Interviewer: The target is a transcription regulator containing a PadR N-terminal domain, and the binder is a nanobody. Where do they meet?

Target: MKIENTKAQMRKGVLEYCILSILRDEDAYVAEILDTLKDAKLLVVEGTIYPLLTRLKNAGLLSYRWEESTSGPPRKYYGLTETGKLFLKELSSTWDDLHNAVTKVTTKKTKQDE

Starting nanobody: EVQLVESGGGLVQPGGSLTLSCAASGSTFGINLMAWYRQAPGKKRELVAGIFSSGRIEYMDSVKGRFTISRDNAKNSVYLQMNSLRAEDTAVYYCAAIQYKDFRIRAYWGQGTLVTVSS

Structure prediction before any mutation:
Amino acid sequence: MKIENTKAQMRKGVLEYCILSILRDEDAYVAEILDTLKDAKLLVVEGTIYPLLTRLKNAGLLSYRWEESTSGPPRKYYGLTETGKLFLKELSSTWDDLHNAVTKVTTKKTKQDE
Amino acid sequence: EVQLVESGGGLVQPGGSLTLSCAASGSTFGINLMAWYRQAPGKKRELVAGIFSSGRIEYMDSVKGRFTISRDNAKNSVYLQMNSLRAEDTAVYYCAAIQYKDFRIRAYWGQGTLVTVSS
Repeated sequence: MKIENTKAQMRKGVLEYCILSILRDEDAYVAEILDTLKDAKLLVVEGTIYPLLTRLKNAGLLSYRWEESTSGPPRKYYGLTETGKLFLKELSSTWDDLHNAVTKVTTKKTKQDE
Repeated sequence: EVQLVESGGGLVQPGGSLTLSCAASGSTFGINLMAWYRQAPGKKRELVAGIFSSGRIEYMDSVKGRFTISRDNAKNSVYLQMNSLRAEDTAVYYCAAIQYKDFRIRAYWGQGTLVTVSS
């Protein structure tokens, strides 16, 4: 198995969850989603983000509306659907369990003071 | 791939009942949500009821108390018992499955089954 393919698979799954989480708090334009990901050191370009947004929209987890822009063409303003909000609740619990399990297995135990 | 097959739609009078069935087949591991959506002409597809692999159930407000969703995990099937049907329940009903597998989210949709509530 090539390490680069493995990294790409792990990144895509993380990015889908992150996108849903960003939109849980408030609706956003693509540029704002990208800025949030960049601030968290999850480097993502437009060529990667649009396929992910499309897949999540086709899954019924998010939707968008057109909003006017003062400096260009109308822009897509994304938000979670009701299904997306519910799915994110279930996914968050699953992700926390996975994160805890992986952390326990891949890091040295921290010794308690004895 | 997951395939979804719905059945049970039809014509019914107001106050009547129908049971919709949906069977999932194929690569069904990792299905986290099975749900019924509906779409009336000219309207957006909307969630009617969903059942999560955890057992959690959600209903849209207008069907609460009238519709019951249930799941047979051994058969990867979901059922929607619809009671006290009203004219506004007329729509094409779609079964949906949302799968989380290999850190990817995928959605599968059935072909739809028509429910008509008419005098």

Designer: On a mostly helical surface, where target Leu61, Leu86, Phe87, Leu91 and Trp95 lie among charged residues such as Glu16, Arg55 and Glu90. All structures and binding effects here are computed predictions, not laboratory measurements. Numbering runs sequentially along each chain. Mutations are made in the template, the best nanobody so far, and contact partners belong to the target unless marked otherwise.

Interviewer: The first trial is Glu58Ile+Ile105Trp. Glu58 in CDR2 touches Leu86, while Ile105 in CDR3 lies against Leu61 and Phe87, its backbone hydrogen-bonded to Glu16. What happens?

Designer: The predicted effect is strongly negative, and no reliable complex emerges. Tryptophan may be too bulky for that spot, though the two mutations cannot be separated.

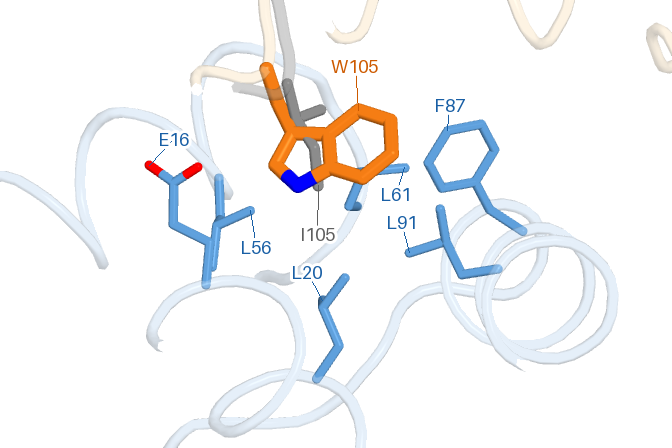
Ile105Trp near Leu61 and Phe87, with the old side chain gray, the new one orange and target residues blue. Throughout, dashed lines are the polar contacts of just the one model drawn; the text follows the consensus of the predictions, so the two can differ.

Interviewer: And Ile98Met+Arg104Trp, both in CDR3? Ile98 touches Leu61 and Phe87. Arg104 forms a salt bridge with Glu16, near the positive Lys12 and Arg55.

Designer: That is predicted to be deleterious. The nanobody's placement becomes uncertain, so contacts cannot explain why.

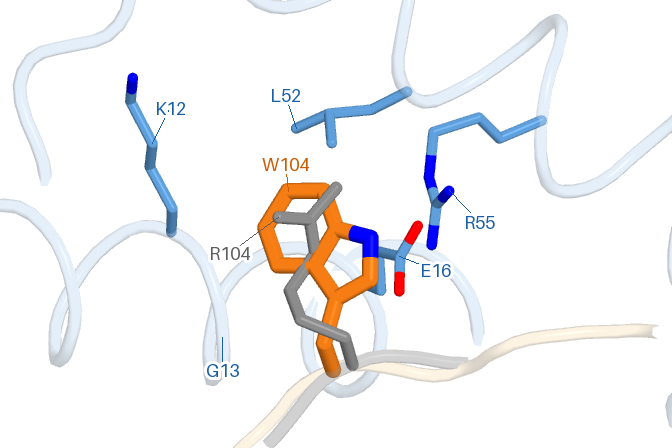
Arg104Trp beside target Lys12, Glu16 and Arg55.

Interviewer: What about Ile98Trp+Ile105Val, changing both isoleucines that meet Leu61 and Phe87?

Designer: The predicted effect is negative, again without a dependable structure. Enlarging one and shrinking the other may spoil their fit on this hydrophobic patch.

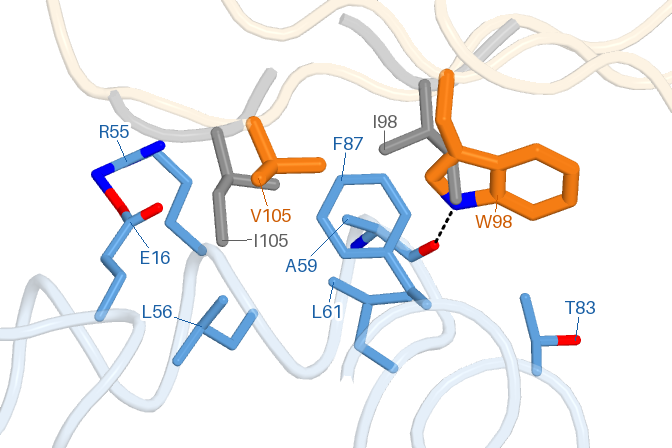
Ile98Trp+Ile105Val around target Leu61 and Phe87.

Interviewer: Next is Arg56Glu+Arg104Gly. Arg56 in CDR2 pairs with Glu90 but lies against the like-charged Lys89, and Arg104 pairs with Glu16.

Designer: It is predicted to be neutral, so the template stays. Glu56 pairs with Lys89, binder Ser53 hydrogen-bonds to Glu90, and Gly104 only grazes the target. Gains and losses may cancel.

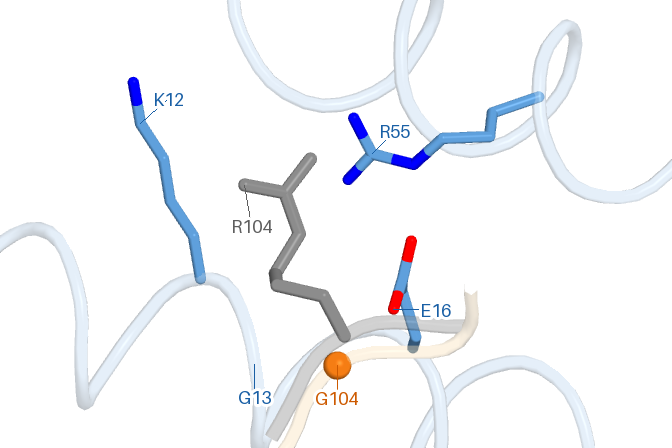
Arg104Gly near target Gly13 and Glu16.

Interviewer: How does Tyr100His+Arg104Asp fare? Tyr100 in CDR3 rests on Leu91, and Arg104 on Lys12.

Designer: The predicted effect is negative, with no trustworthy placement. Histidine may cover the leucine less well, though either mutation could be responsible.

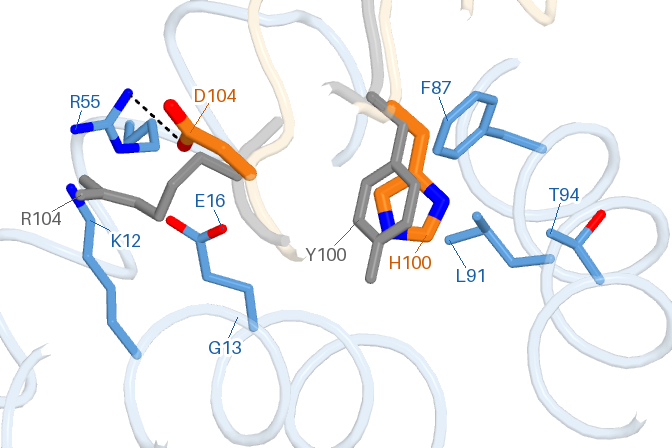
Tyr100His+Arg104Asp with target Glu16, Arg55 and Leu91.

Interviewer: And Ile105Trp+Ala107Trp? Ile105 meets Leu61 and Phe87, and nearby Ala107 meets Ala59.

Designer: This is predicted to be strongly deleterious, leaving the complex unresolved. Two large rings probably crowd a close-fitting surface.

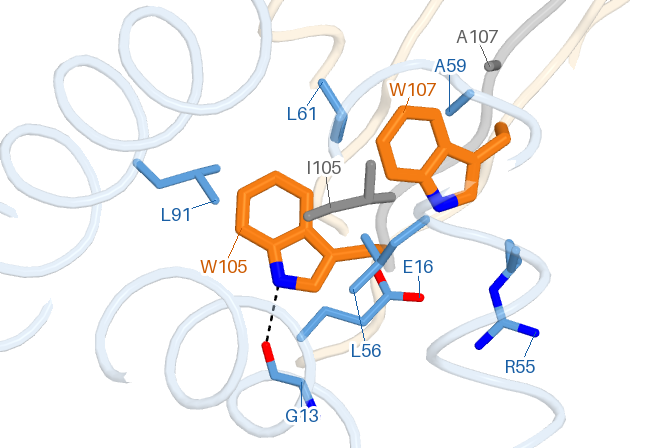
Ile105Trp+Ala107Trp near target Ala59 and Leu61.

Interviewer: Then comes Asn32Arg+Arg56Ser. Asn32 in CDR1 just brushes Phe87, and Arg56 sits by Lys89 and Glu90.

Designer: The predicted effect is positive, and this becomes the template. Arg32 lies against Phe87 and hydrogen-bonds to Thr94, while Ser56 makes no lasting contact. Binder Glu58 replaces binder Tyr37 in bonding to Thr83. Arginine's reach, less repulsion from Lys89, or both may help.

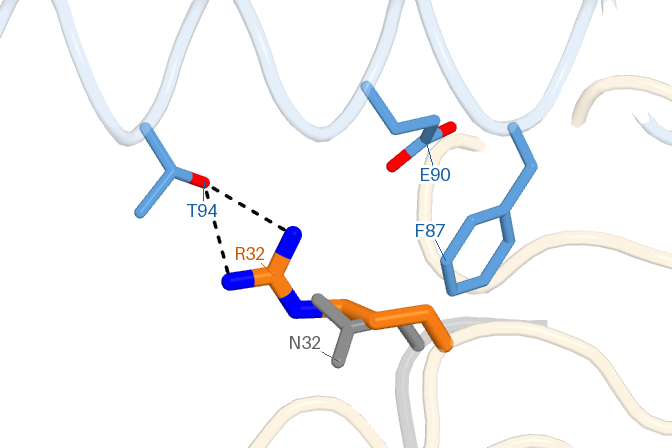
Asn32Arg with target Phe87, Glu90 and Thr94.

Interviewer: What of Glu58Asp+Arg104Tyr? Glu58 now contacts Glu82 and Thr83, and Arg104 bonds to Gln9 and Glu16.

Designer: The pair is predicted to be deleterious. Asp58 touches Leu86 instead, and Tyr104 hydrogen-bonds to Arg55, apparently too little to replace the lost bonds.

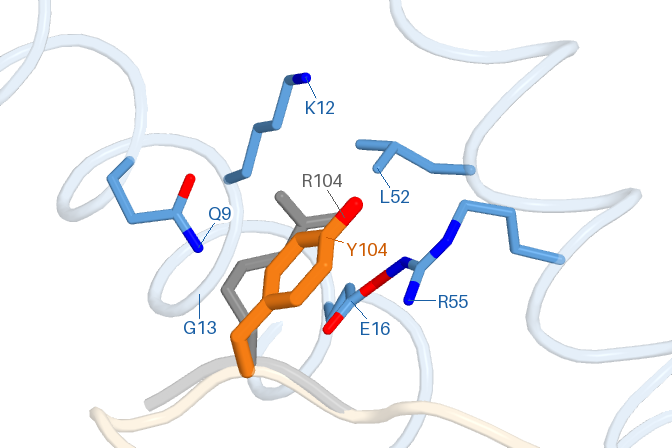
Arg104Tyr among target Gln9, Glu16 and Arg55.

Interviewer: And Ile98Phe+Arg104His? Ile98 touches Ala59, Leu61 and Phe87, and Arg104 has its Glu16 salt bridge.

Designer: A large negative effect is predicted, with no credible arrangement to inspect. A rigid ring at 98 may fit poorly.

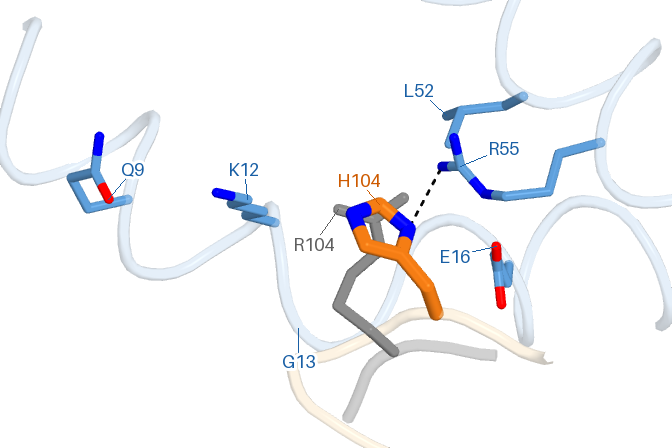
Arg104His near target Lys12, Glu16 and Arg55.

Interviewer: Next is Ser54Tyr+Phe103Ala. Ser54 in CDR2 hydrogen-bonds to Glu90, and Phe103 in CDR3 covers Trp95 and Leu98.

Designer: It is predicted to be highly deleterious, and the placement is unreliable. Alanine probably gives up hydrophobic contact, while tyrosine may crowd Glu90.

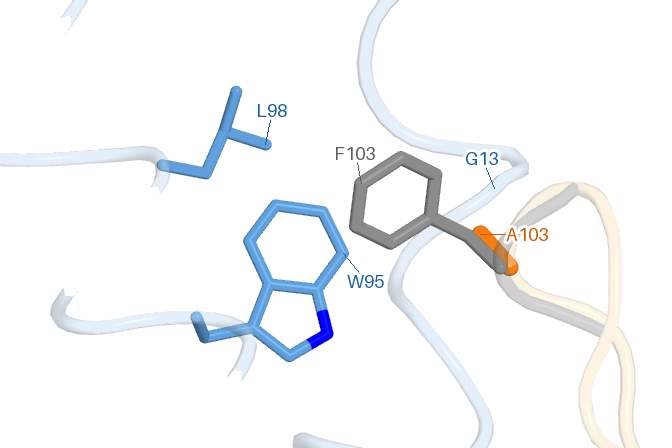
Phe103Ala beside target Trp95 and Leu98.

Interviewer: How about Thr28Ile+Glu58Leu? Thr28 in CDR1 has no stable contact, while Glu58 touches Glu82 and hydrogen-bonds to Thr83.

Designer: That is predicted to be beneficial, and both mutations join the template. Leu58 nestles against Glu82, Thr83 and Leu86, plausibly adding nonpolar contact and removing a negative charge beside Glu82. Ile28 stays off the interface, but its contribution isn't isolated.

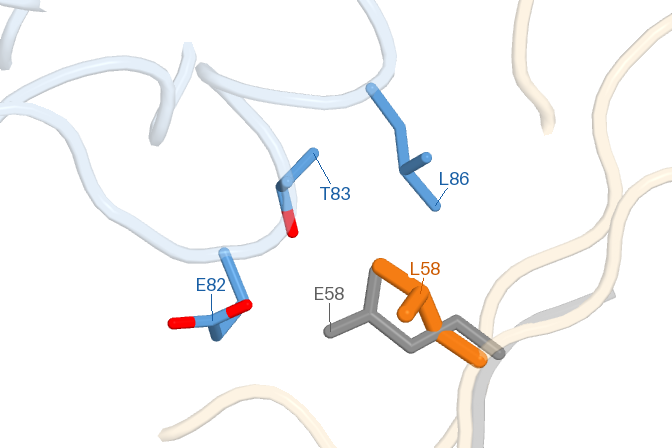
Glu58Leu with target Glu82, Thr83 and Leu86.

Interviewer: And Arg32Leu+Arg104Gly? Arg32 contacts Phe87 and Thr94, and Arg104 contacts Lys12 and Glu16.

Designer: The predicted effect is negative. Leu32 touches Phe87 and Leu91 but cannot bond to Thr94, and Gly104 scarcely reaches Glu16. Glycine is tolerated alongside Arg56Glu, so position 32 may matter here.

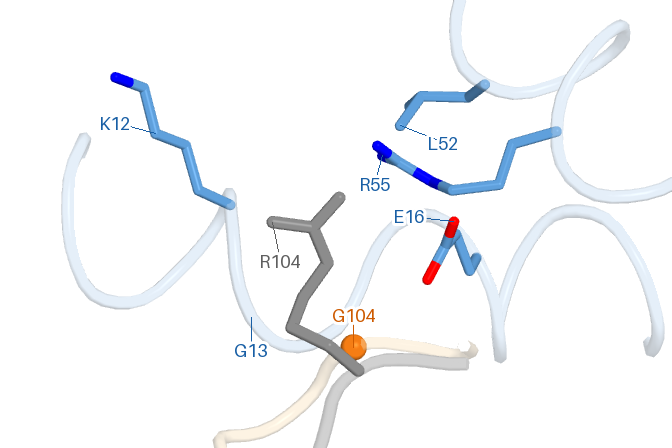
Arg104Gly beside target Lys12 and Glu16.

Interviewer: What happens with Phe52Tyr+Arg104Glu? Phe52 in CDR2 rests on Leu86, Phe87 and Glu90, while Arg104 pairs with Glu16 close to Arg55.

Designer: Together they are predicted to be strongly deleterious. Tyr52 keeps those contacts and hydrogen-bonds to the backbone of Thr83, and Glu104 forms a salt bridge with Arg55. These contacts look favorable and don't explain the result. Burying a hydroxyl, or placing an acid near Glu16, may carry a cost.

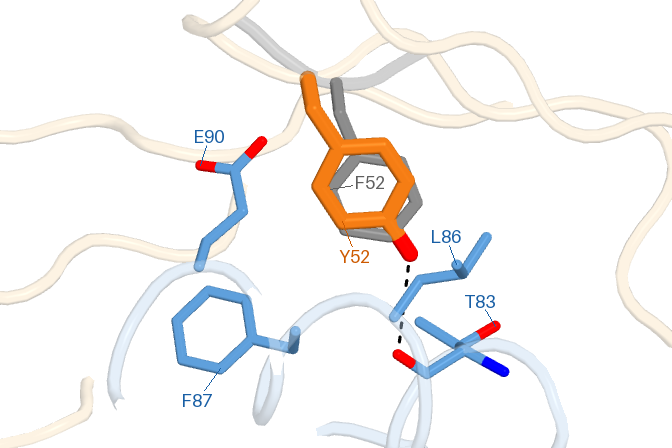
Phe52Tyr with target Thr83, Leu86, Phe87 and Glu90.

Interviewer: What does Arg32Leu+Arg104Ser do? In the template, those arginines bond to Thr94 and Glu16 respectively.

Designer: It is predicted to be deleterious. Leu32 keeps Phe87, and Ser104 merely skims the surface. The missing bonds to Thr94 and Glu16 may both count.

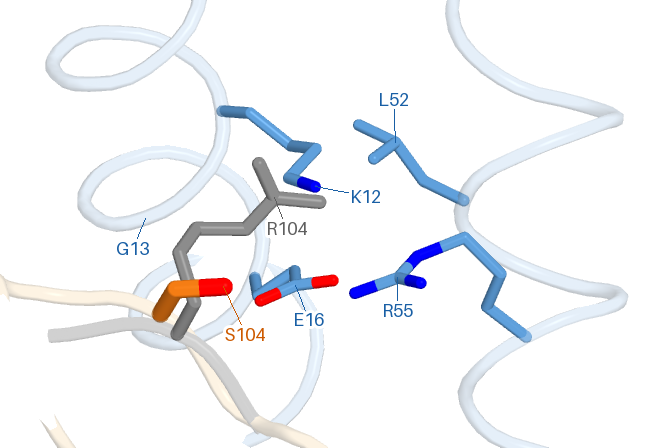
Arg104Ser near target Gly13, Glu16 and Arg55.

Interviewer: Consider Ser54His+Ile98Tyr. Ser54 hydrogen-bonds to Glu90, and Ile98 now lies against Ala59 and Phe87.

Designer: Here the predicted effect is negative. His54 keeps the Glu90 bond, while Tyr98 adds contact with Leu61 and bonds to the backbone of Ala59. However, binder Trp109 in the framework loses its bond to the backbone of Asn58, and binder Ile105 no longer rests against Glu16. The larger ring may displace its neighbors.

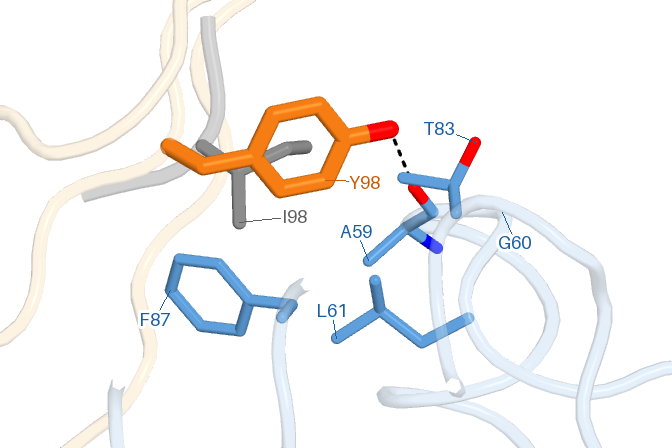
Ile98Tyr beside target Ala59, Leu61 and Phe87.

Interviewer: And Leu58Ile+Ile105Thr? Leu58 touches Glu82, Thr83 and Leu86. Ile105 sits among Glu16, Leu56, Leu61 and Phe87, its backbone bonded to Glu16 and Arg55.

Designer: This combination is predicted to be deleterious. Ile58 loses Thr83. Thr105 gains a hydrogen bond to Glu16 but loses Leu61 and Arg55, and binder Arg104 gives up its salt bridge. A smaller, polar side chain probably suits this hydrophobic patch less well, and branching at 58 may also matter.

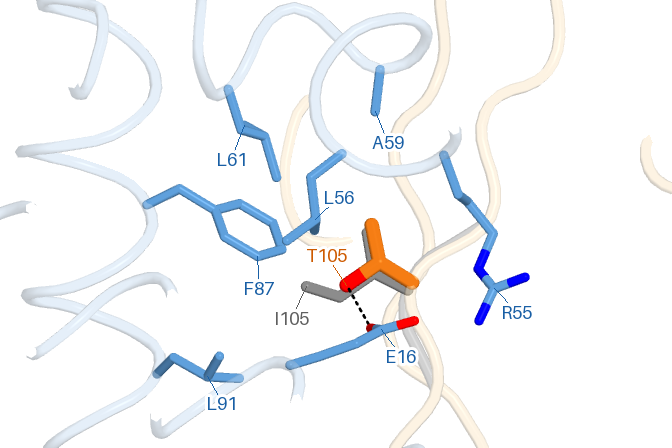
Ile105Thr among target Glu16, Leu56, Leu61 and Phe87.

Interviewer: What about Ile98Tyr+Phe103Trp? Ile98 meets Ala59 and Phe87, and Phe103 meets Trp95 and Leu98.

Designer: The predicted effect is negative, by a large margin. Trp103 extends to Met10 and Gly13, and Tyr98 again bonds to Ala59 as binder Trp109 loses its Asn58 bond. The added contacts don't account for so steep a drop, though two larger rings might strain CDR3.

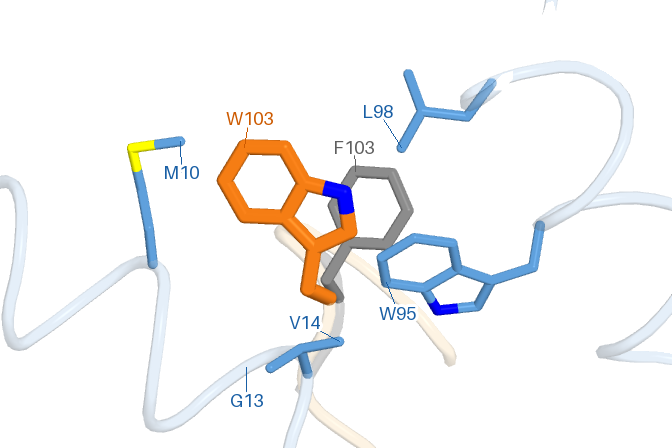
Phe103Trp with target Met10, Gly13, Trp95 and Leu98.

Interviewer: Which design comes out best overall?

Designer: The one carrying Thr28Ile+Asn32Arg+Arg56Ser+Glu58Leu. Relative to the start, the predicted effect is strongly positive, with moderate confidence in the modelled interface.

Final nanobody: EVQLVESGGGLVQPGGSLTLSCAASGSIFGIRLMAWYRQAPGKKRELVAGIFSSGSILYMDSVKGRFTISRDNAKNSVYLQMNSLRAEDTAVYYCAAIQYKDFRIRAYWGQGTLVTVSS

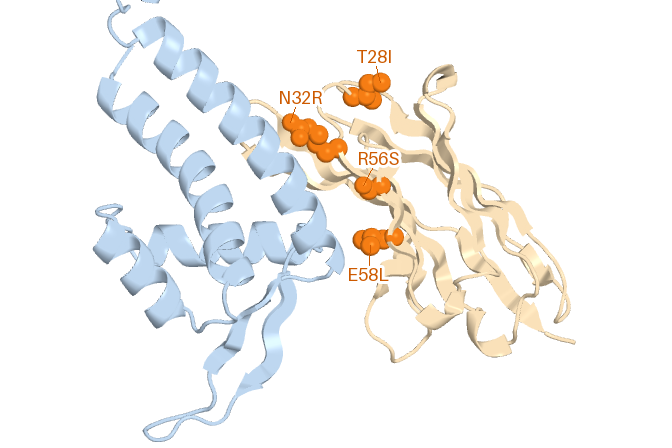
The final complex, with the target pale blue, the nanobody pale orange and the side chains that differ from the start as orange spheres.

Interviewer: So what does this target want from a binder?

Designer: The predictions favor a closely fitted hydrophobic center. That means binder Phe52 on Leu86 and Phe87, isoleucines at binder positions 98 and 105 around Phe87, and a small Ala107 against Ala59. The binder's aromatic Tyr100 and Phe103 cover Leu91 and Trp95.

Around that center, they favor a long hydrogen-bond donor such as Arg32 reaching Thr94, a small polar Ser54 facing Glu90, an uncharged Ser56, and Leu58 against Thr83 and Leu86. Arg104 is best kept beside Glu16, although one design without it is predicted to be neutral.

They disfavor rings at binder position 98, tryptophan or smaller residues at 105, resizing Phe103, and acids at 104. Every trial changes two residues, so each preference is an inference, and extra contacts alone do not ensure better predicted binding.